Scientist: What is the starting design, and how does it sit on its target?

Colleague: It is a 67-residue minibinder, and the predictions cannot place it reliably on the target, a bacterial AraC family transcriptional regulator. Every structure and binding outcome here is computed, not measured.

Scientist: So we begin from these sequences.

Target, possibly one domain of the protein: MREGGHRFERVRDYLHDNYMHPVTLDELARVASLSPWHFQRQFKAHFHVTPHQMLMAIRLWRAKAFLTLGMPAADVAAATGLTDQSHLTRAFTHRYGITPVRYQKQVYPR

Starting binder: MSKAEELIKEAEKLMDPGKRKALQAMVKQFRRTGNAEEFEKHAEIDLKSYSPEVRKLLKELIEEYKK

Co-folded model of the target and the binder:
């Protein structure tokens, strides 16, 4: 049975297109045509992560791209929908094991 | 108001708040560095996410910055 898979791919596409601003659970549930409660459960069953976990992964992947191109970490936080540089640093370090500033030093030759 | 500033304002009118923040960060970086090639590469990260109208304005802005 392939029901629901198509709707959750639309949600993933929506997150990729909209990660840079606040995204609510209600908004994502509407994209999926589900109630918020059913959406959360079915999304996790389908992708094996929560909607918030997926949103954060997308934000941090884009943050890596911006850092590689030389954008300062404070501006990267703003460009990727993170609250501030401290939030970016904690989330990026948790996911990648290295701070954004240190990562940038390794990949962006000045 | 310069042509670049007009293009930025037009693009911002057509963007949601999150995309505006991303544009503002890219513009701030350009004002700091003067590096139009770097601005172009930054814009390309999310180019597919922008509407055709916004993409056109961003391409015009890139051309303006390269002058």
């Amino acid at each position: 049975m392939r029901e629901g898979g198509h709707r959750f791919e639309r949600v993933r596409d929506y997150l990729h297109d909209n990660y840079m601003h606040p995204v609510t659970l209600d908004e994502l549930a509407r994209v999926a045509s589900l109630s918020p409660w059913h959406f959360q459960r079915q999304f996790k069953a389908h992708f094996h992560v929560t909607p918030h976990q997926m949103l954060m992964a997308i934000r941090l992947w884009r943050a890596k791209a911006f850092l590689t191109l030389g954008m300062p970490a404070a501006d990267v936080a703003a460009a990727t929908g993170l609250t501030d540089q401290s939030h970016l640093t904690r989330a990026f370090t948790h996911r990648y094991g290295i701070t954004p500033v240190r990562y940038q030093k390794q990949v962006y030759p000045r | 108001m310069s042509k670049a500033e007009e293009l930025i304002k037009e693009a911002e009118k057509l963007m949601d708040p999150g995309k505006r923040k991303a544009l503002q960060a890219m513009v701030k970086q350009f004002r700091r560095t003067g590096n139009a090639e770097e601005f172009e590469k930054h814009a390309e990260i999310d180019l597919k996410s922008y509407s055709p109208e916004v993409r056109k304005l961003l391409k015009e802005l890139i051309e303006e910055y390269k002058k």

Each variant changes the binder and is compared with the parent sequence, the best design so far. Is predicted binding tighter or looser after I45V, in helix 3?

Colleague: Neither, really. Valine keeps isoleucine's branched, hydrophobic character with one carbon fewer, and the binder still has no settled position. The parent sequence keeps I45.

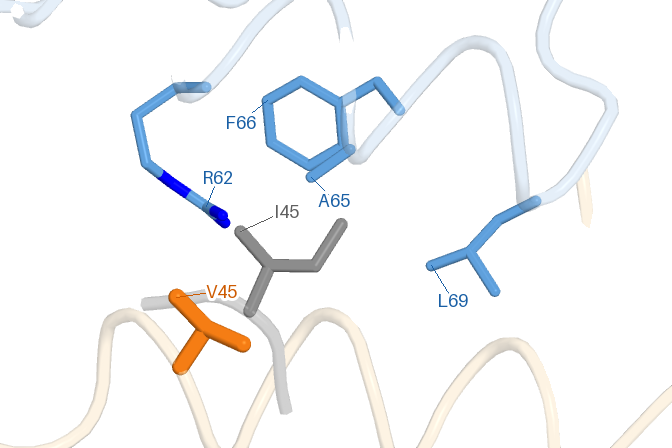
I45V near target R62, A65, F66 and L69, with the old side chain gray, the new one orange and target residues blue. In every panel, a dashed line is a polar contact in that particular model; only those that persist from model to model count as bonds in the text.

Scientist: True or false: K41F, also in helix 3, strengthens predicted binding.

Colleague: False; it gets weaker. An aromatic ring replaces a flexible, charged side chain, but neither version docks reliably, so contacts cannot explain the decline. K41 stays.

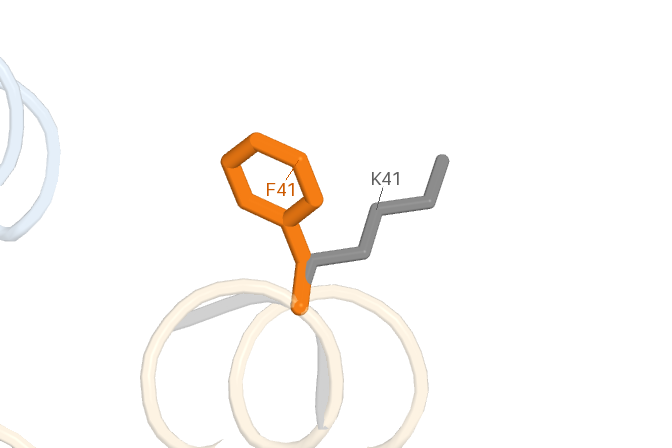
K41F, with the old binder laid onto the new pose and no target residue close enough to draw.

Scientist: Could K41M boost the binder's affinity?

Colleague: No, it is predicted to reduce it. Methionine is flexible like lysine but uncharged. The placement remains uncertain, so the cause is unclear, and we keep the lysine.

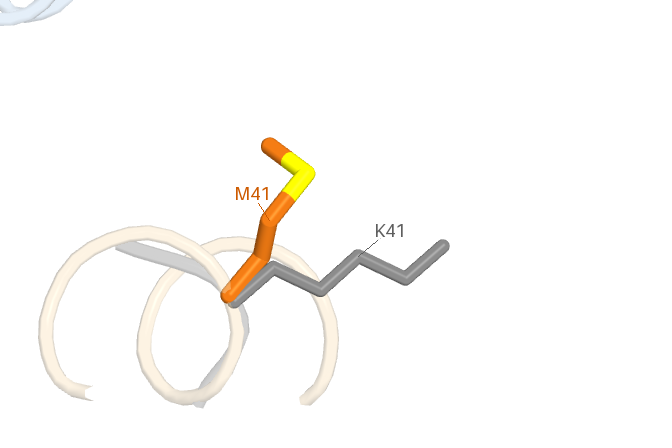
K41M, with the old binder laid onto the new pose and no target residue near enough to show.

Scientist: Tighter or looser after E38D, in the same helix?

Colleague: About the same, by prediction. Aspartate keeps the negative charge on a shorter side chain, and the binder still finds no definite site. The change is not kept.

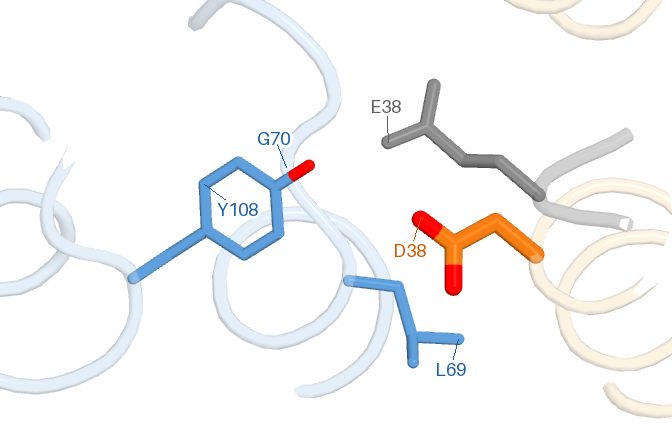
E38D, shown with target L69, G70 and Y108.

Scientist: True or false: A22M, in helix 2, strengthens binding.

Colleague: True, predicted binding improves greatly. With alanine there is no dependable docking, whereas methionine nestles against the target's Y19, M20 and F66. Its long nonpolar side chain probably reaches a hydrophobic patch that a methyl group cannot, giving the binder an anchor. This variant becomes the parent sequence.

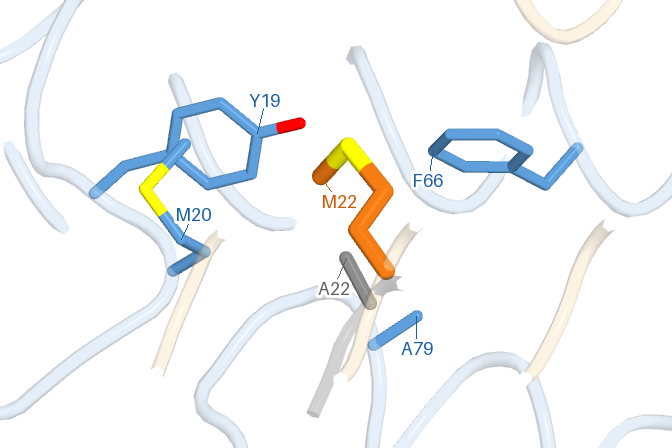
A22M, shown with target Y19, M20, F66 and A79.

Scientist: Could I45L, back in helix 3, raise affinity?

Colleague: No, the prediction is for weaker binding. Both side chains lie against the target's A65 and F66, and the leucine's backbone adds a hydrogen bond to target R62. Meanwhile, binder H42 loses its hydrogen bond to the backbone of target L69 and gains contact with target M71. Leucine's different branching may shift how the helix sits. I45 stays.

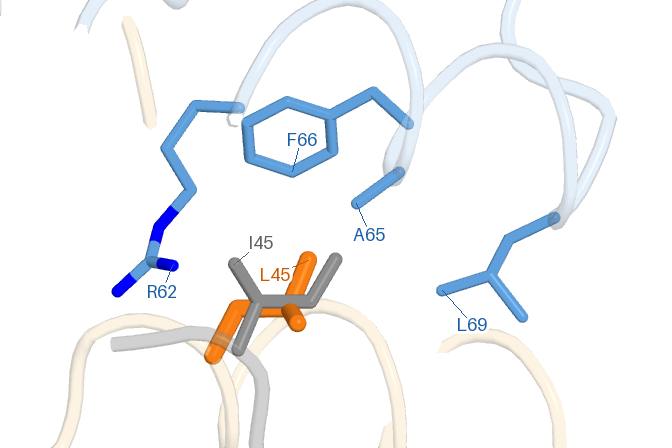
I45L, shown with target R62, A65, F66 and L69.

Scientist: Tighter or looser after K19R, in helix 2?

Colleague: Far looser, as modelled. The lysine hydrogen-bonds to the backbone of target D17 and rests against target M20. With arginine, the binder no longer docks convincingly. The charge is the same, so perhaps the broad guanidinium group cannot fit where lysine's compact tip does. We keep K19.

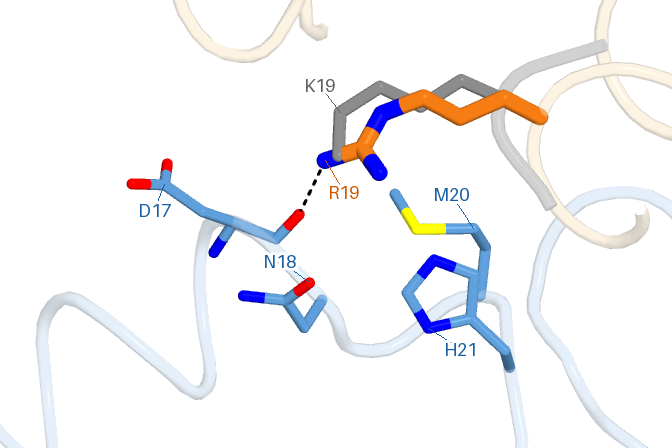
K19R, shown with target D17, N18, M20 and H21.

Scientist: True or false: D46N, in helix 3, strengthens binding.

Colleague: True, and the predicted gain is large. The aspartate lies against target Y19, hydrogen-bonds to it and forms a salt bridge with target R62. Asparagine keeps the Y19 interactions and gives up the salt bridge. Burying a charge means stripping away tightly held water, so a neutral amide may do the same job at less cost. N46 joins the parent sequence.

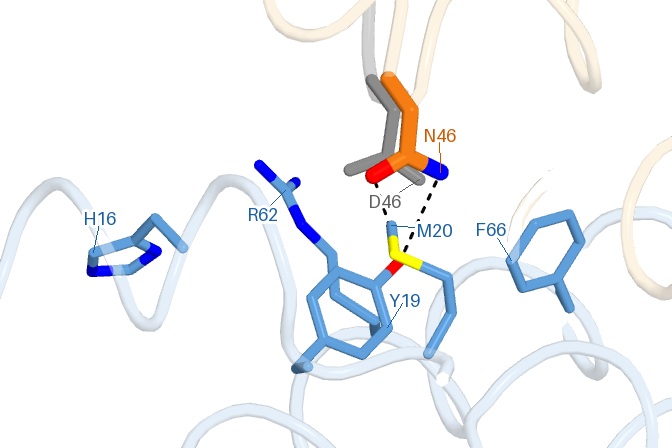
D46N, shown with target H16, Y19, M20, R62 and F66.

Scientist: Could A25L, in helix 2, boost affinity?

Colleague: Yes, it is expected to. Alanine contacts the target's M71, while leucine reaches its D75, A78 and A79 instead. Those small alanines probably leave room for a larger nonpolar side chain to cover the target helix. L25 is carried forward.

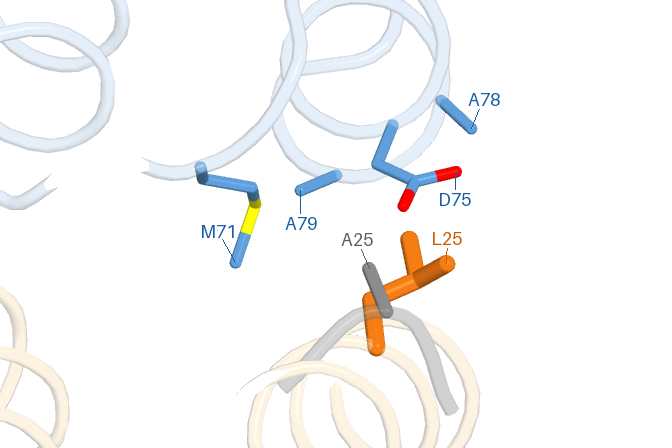
A25L, shown with target M71, D75, A78 and A79.

Scientist: Tighter or looser after K19L?

Colleague: Much looser in the predictions. Leucine might offer target M20 a nonpolar partner, but its side chain cannot hydrogen-bond to the backbone of target D17, and the binder loses its defined position. Hydrophobicity alone seems insufficient here, so lysine remains.

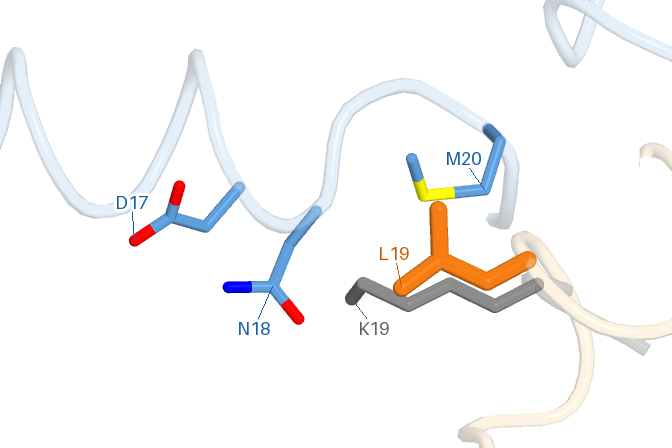
K19L laid onto the earlier design's pose, with target D17, N18 and M20.

Scientist: True or false: D16Y, in a binder loop, strengthens binding.

Colleague: False; computed binding gets weaker. The aspartate only grazes the target's N18 and H21, and tyrosine finds no lasting partner. Elsewhere, binder H42 loses its hydrogen bond to target L69, and binder I45 trades contact with that leucine for target R62. The effect may be indirect, through the loop's shape. D16 stays.

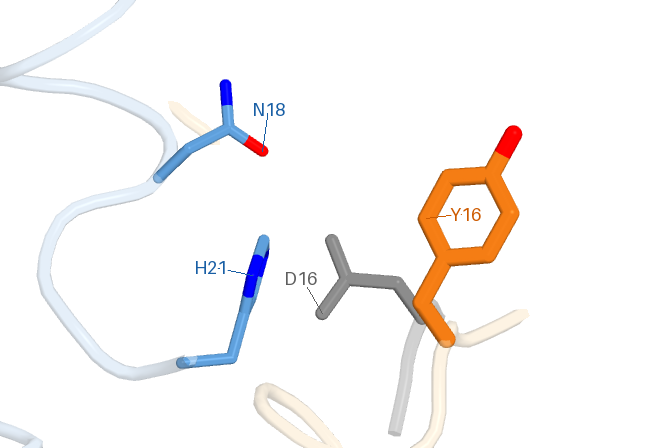
D16Y, shown with target N18 and H21.

Scientist: Could K19N improve affinity?

Colleague: No, predicted binding falls sharply. Asparagine can donate hydrogen bonds, but it is short and neutral, and the docking becomes uncertain again. Taken with arginine and leucine, this suggests that reaching target D17 past M20 takes lysine's combination of length and a small charged tip. The parent sequence is unchanged.

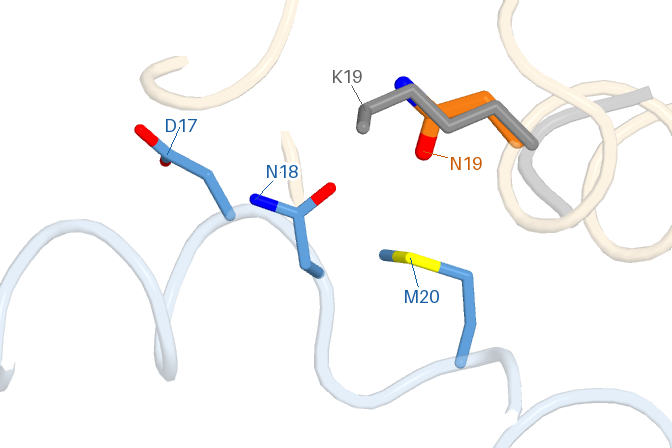
K19N laid onto the earlier design's pose, with target D17, N18 and M20.

Scientist: Tighter or looser after Q29V, in helix 2?

Colleague: Predicted to be far looser. Glutamine hydrogen-bonds to the backbone of G70 in a target loop, whereas valine merely brushes the target's M71, P72 and D75. That backbone seems to need a polar partner with some reach, and valine is short and nonpolar. Q29 is retained.

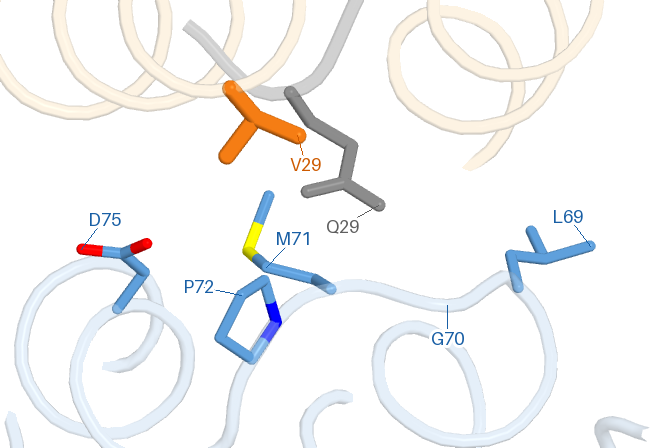
Q29V, shown with target L69, G70, M71, P72 and D75.

Scientist: True or false: H42M, in helix 3, strengthens binding.

Colleague: True, modelled binding improves. Both residues lie against the target's F66 and L69, though methionine gives up histidine's hydrogen bond to the L69 backbone. Binder M26 now reaches target F66, and binder I45 shifts its contact from target L69 to R62. A flexible nonpolar side chain may fit this hydrophobic surface well enough to outweigh the lost bond. M42 enters the parent sequence.

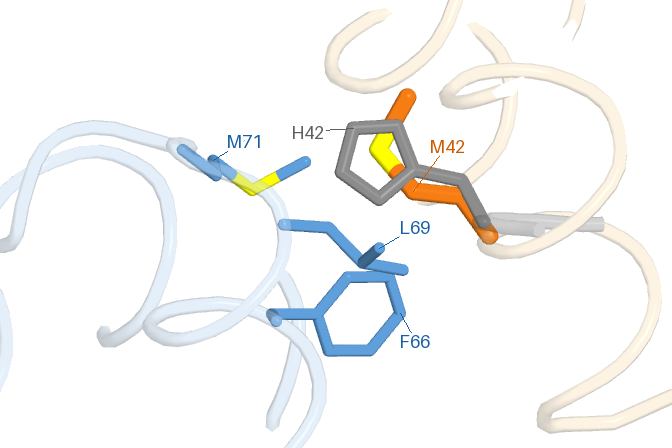
H42M, shown with target F66, L69 and M71.

Scientist: Could L25W boost affinity?

Colleague: No, it is expected to reduce it greatly. Tryptophan leaves the target's A78 and A79 for M71 and P72, staying beside target D75 and hydrogen-bonding to it. Binder K28 loses contact with that aspartate, and binder M26 with target F66. The ring is probably too bulky for the spot leucine fills, so we keep L25.

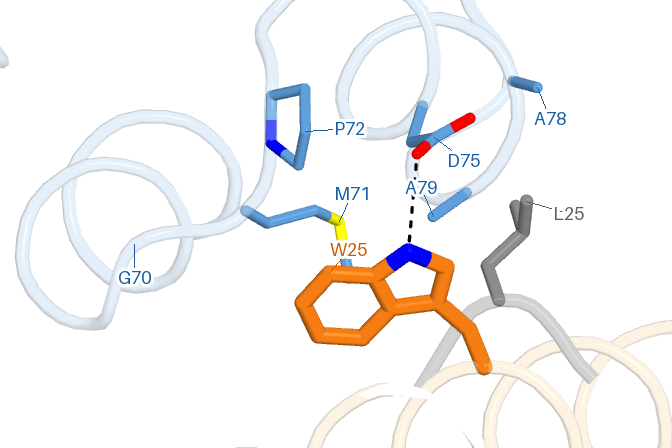
L25W, shown with target G70, M71, P72, D75, A78 and A79.

Scientist: Tighter or looser after M26V, in helix 2?

Colleague: Neither, really, in the predictions. Methionine leans on target F66, while valine only skims F66 and M71. Binder M42 picks up target M71, and binder M22 loses target A79. These shifts may offset one another, and the M26 contact looks dispensable. With no gain, M26 stays.

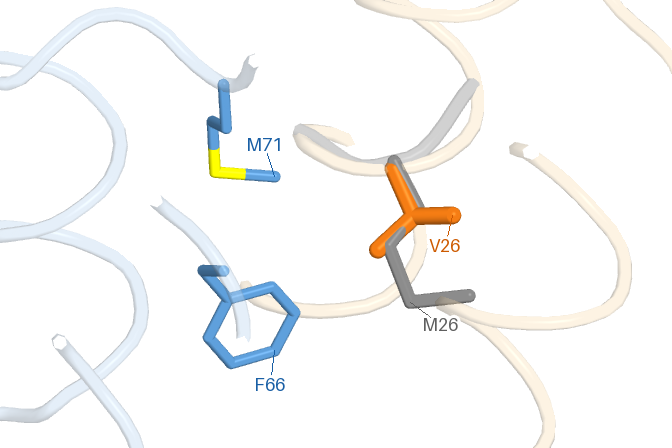
M26V, shown with target F66 and M71.

Scientist: True or false: N46I strengthens binding.

Colleague: False; predicted binding gets much weaker. Isoleucine cannot keep the hydrogen bond to target Y19 and makes only glancing contact with the target's Y19 and F66. Binder M22 also loses target A79, and binder M26 loses F66. So removing charge is apparently not enough at this position: it seems to need a neutral group that still hydrogen-bonds. N46 remains.

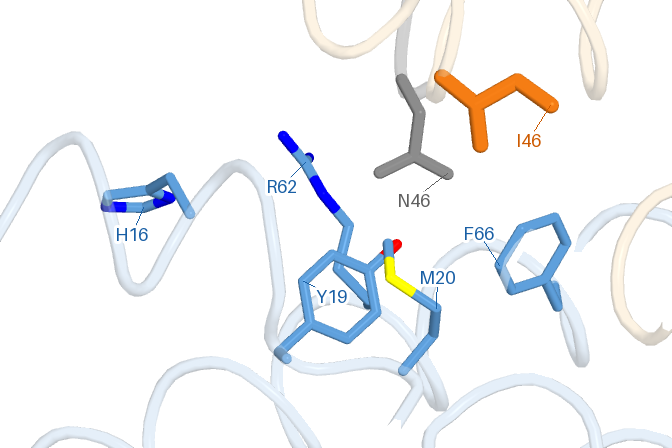
N46I, shown with target H16, Y19, M20, R62 and F66.

Scientist: Could I45W raise affinity?

Colleague: No, computed binding drops steeply. Tryptophan keeps contact with the target's R62, A65 and F66 and adds L69, but the binder's backbone hydrogen bond to R62 disappears. Binder Q29 and E38 find new contacts around target L69, while E38 loses its hydrogen bond to target Y108, and binder M22 and M26 lose target A79 and F66, respectively. The large ring probably forces the interface to rearrange. We keep I45.

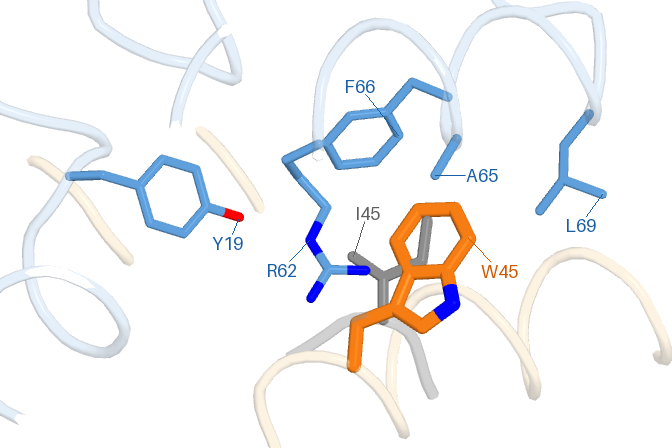
I45W, shown with target Y19, R62, A65, F66 and L69.

Scientist: True or false: S49K, in helix 3, strengthens binding.

Colleague: False; the prediction is much weaker binding. Serine sits against target D17 and hydrogen-bonds to it. Lysine forms a salt bridge there instead, and binder M26 loses target F66. The contacts don't fully explain so large a drop, though a long, flexible side chain may be awkward where a small hydroxyl already reaches. S49 stays.

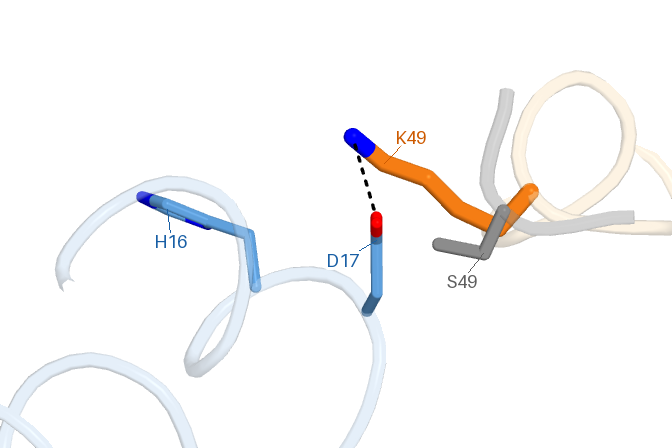
S49K, shown with target H16 and D17.

Scientist: Which design comes out best overall?

Colleague: The one carrying A22M, D46N, A25L and H42M. It is predicted to bind far better than the start, with a well-defined interface formed by helices 2 and 3.

Final binder: MSKAEELIKEAEKLMDPGKRKMLQLMVKQFRRTGNAEEFEKMAEINLKSYSPEVRKLLKELIEEYKK

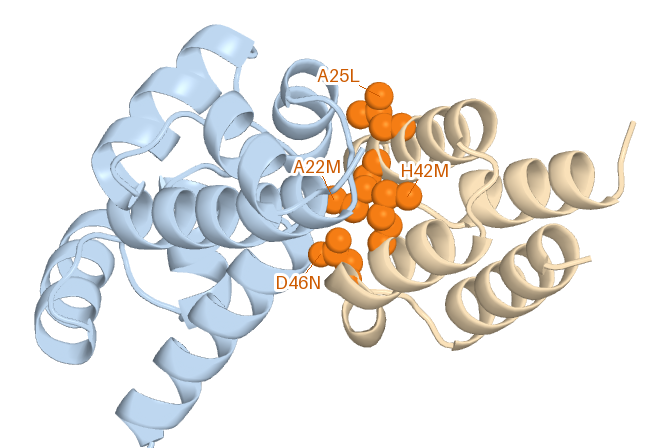
The final complex, with the target pale blue, the binder pale orange and side chains that differ from the start as orange spheres.

Scientist: What does this target want from a binder?

Colleague: The predictions favor a hydrophobic center built from medium-sized side chains. Binder M22, M42 and I45 gather around target F66, with M22 also reaching the target's Y19 and M20, and M42 its L69. Binder L25 covers target A78 and A79. Position 26 is more forgiving, accepting methionine or valine.

Around that center, they favor closely matched polar groups on the binder: lysine at 19 for the backbone of target D17, serine at 49 for that same aspartate, glutamine at 29 for the backbone of target G70, and neutral asparagine at 46 for target Y19. Binder K28 also pairs with target D75, and E38 with target Y108, though no variant tests either interaction on its own.

They disfavor tryptophan at binder positions 25 and 45, leucine at 45, tyrosine at 16, arginine or asparagine at 19, and nonpolar replacements at 19, 29 or 46. Nor is a salt bridge a benefit in itself: at both 46 and 49, the neutral hydrogen-bonding residue is predicted to bind far better than the charged one.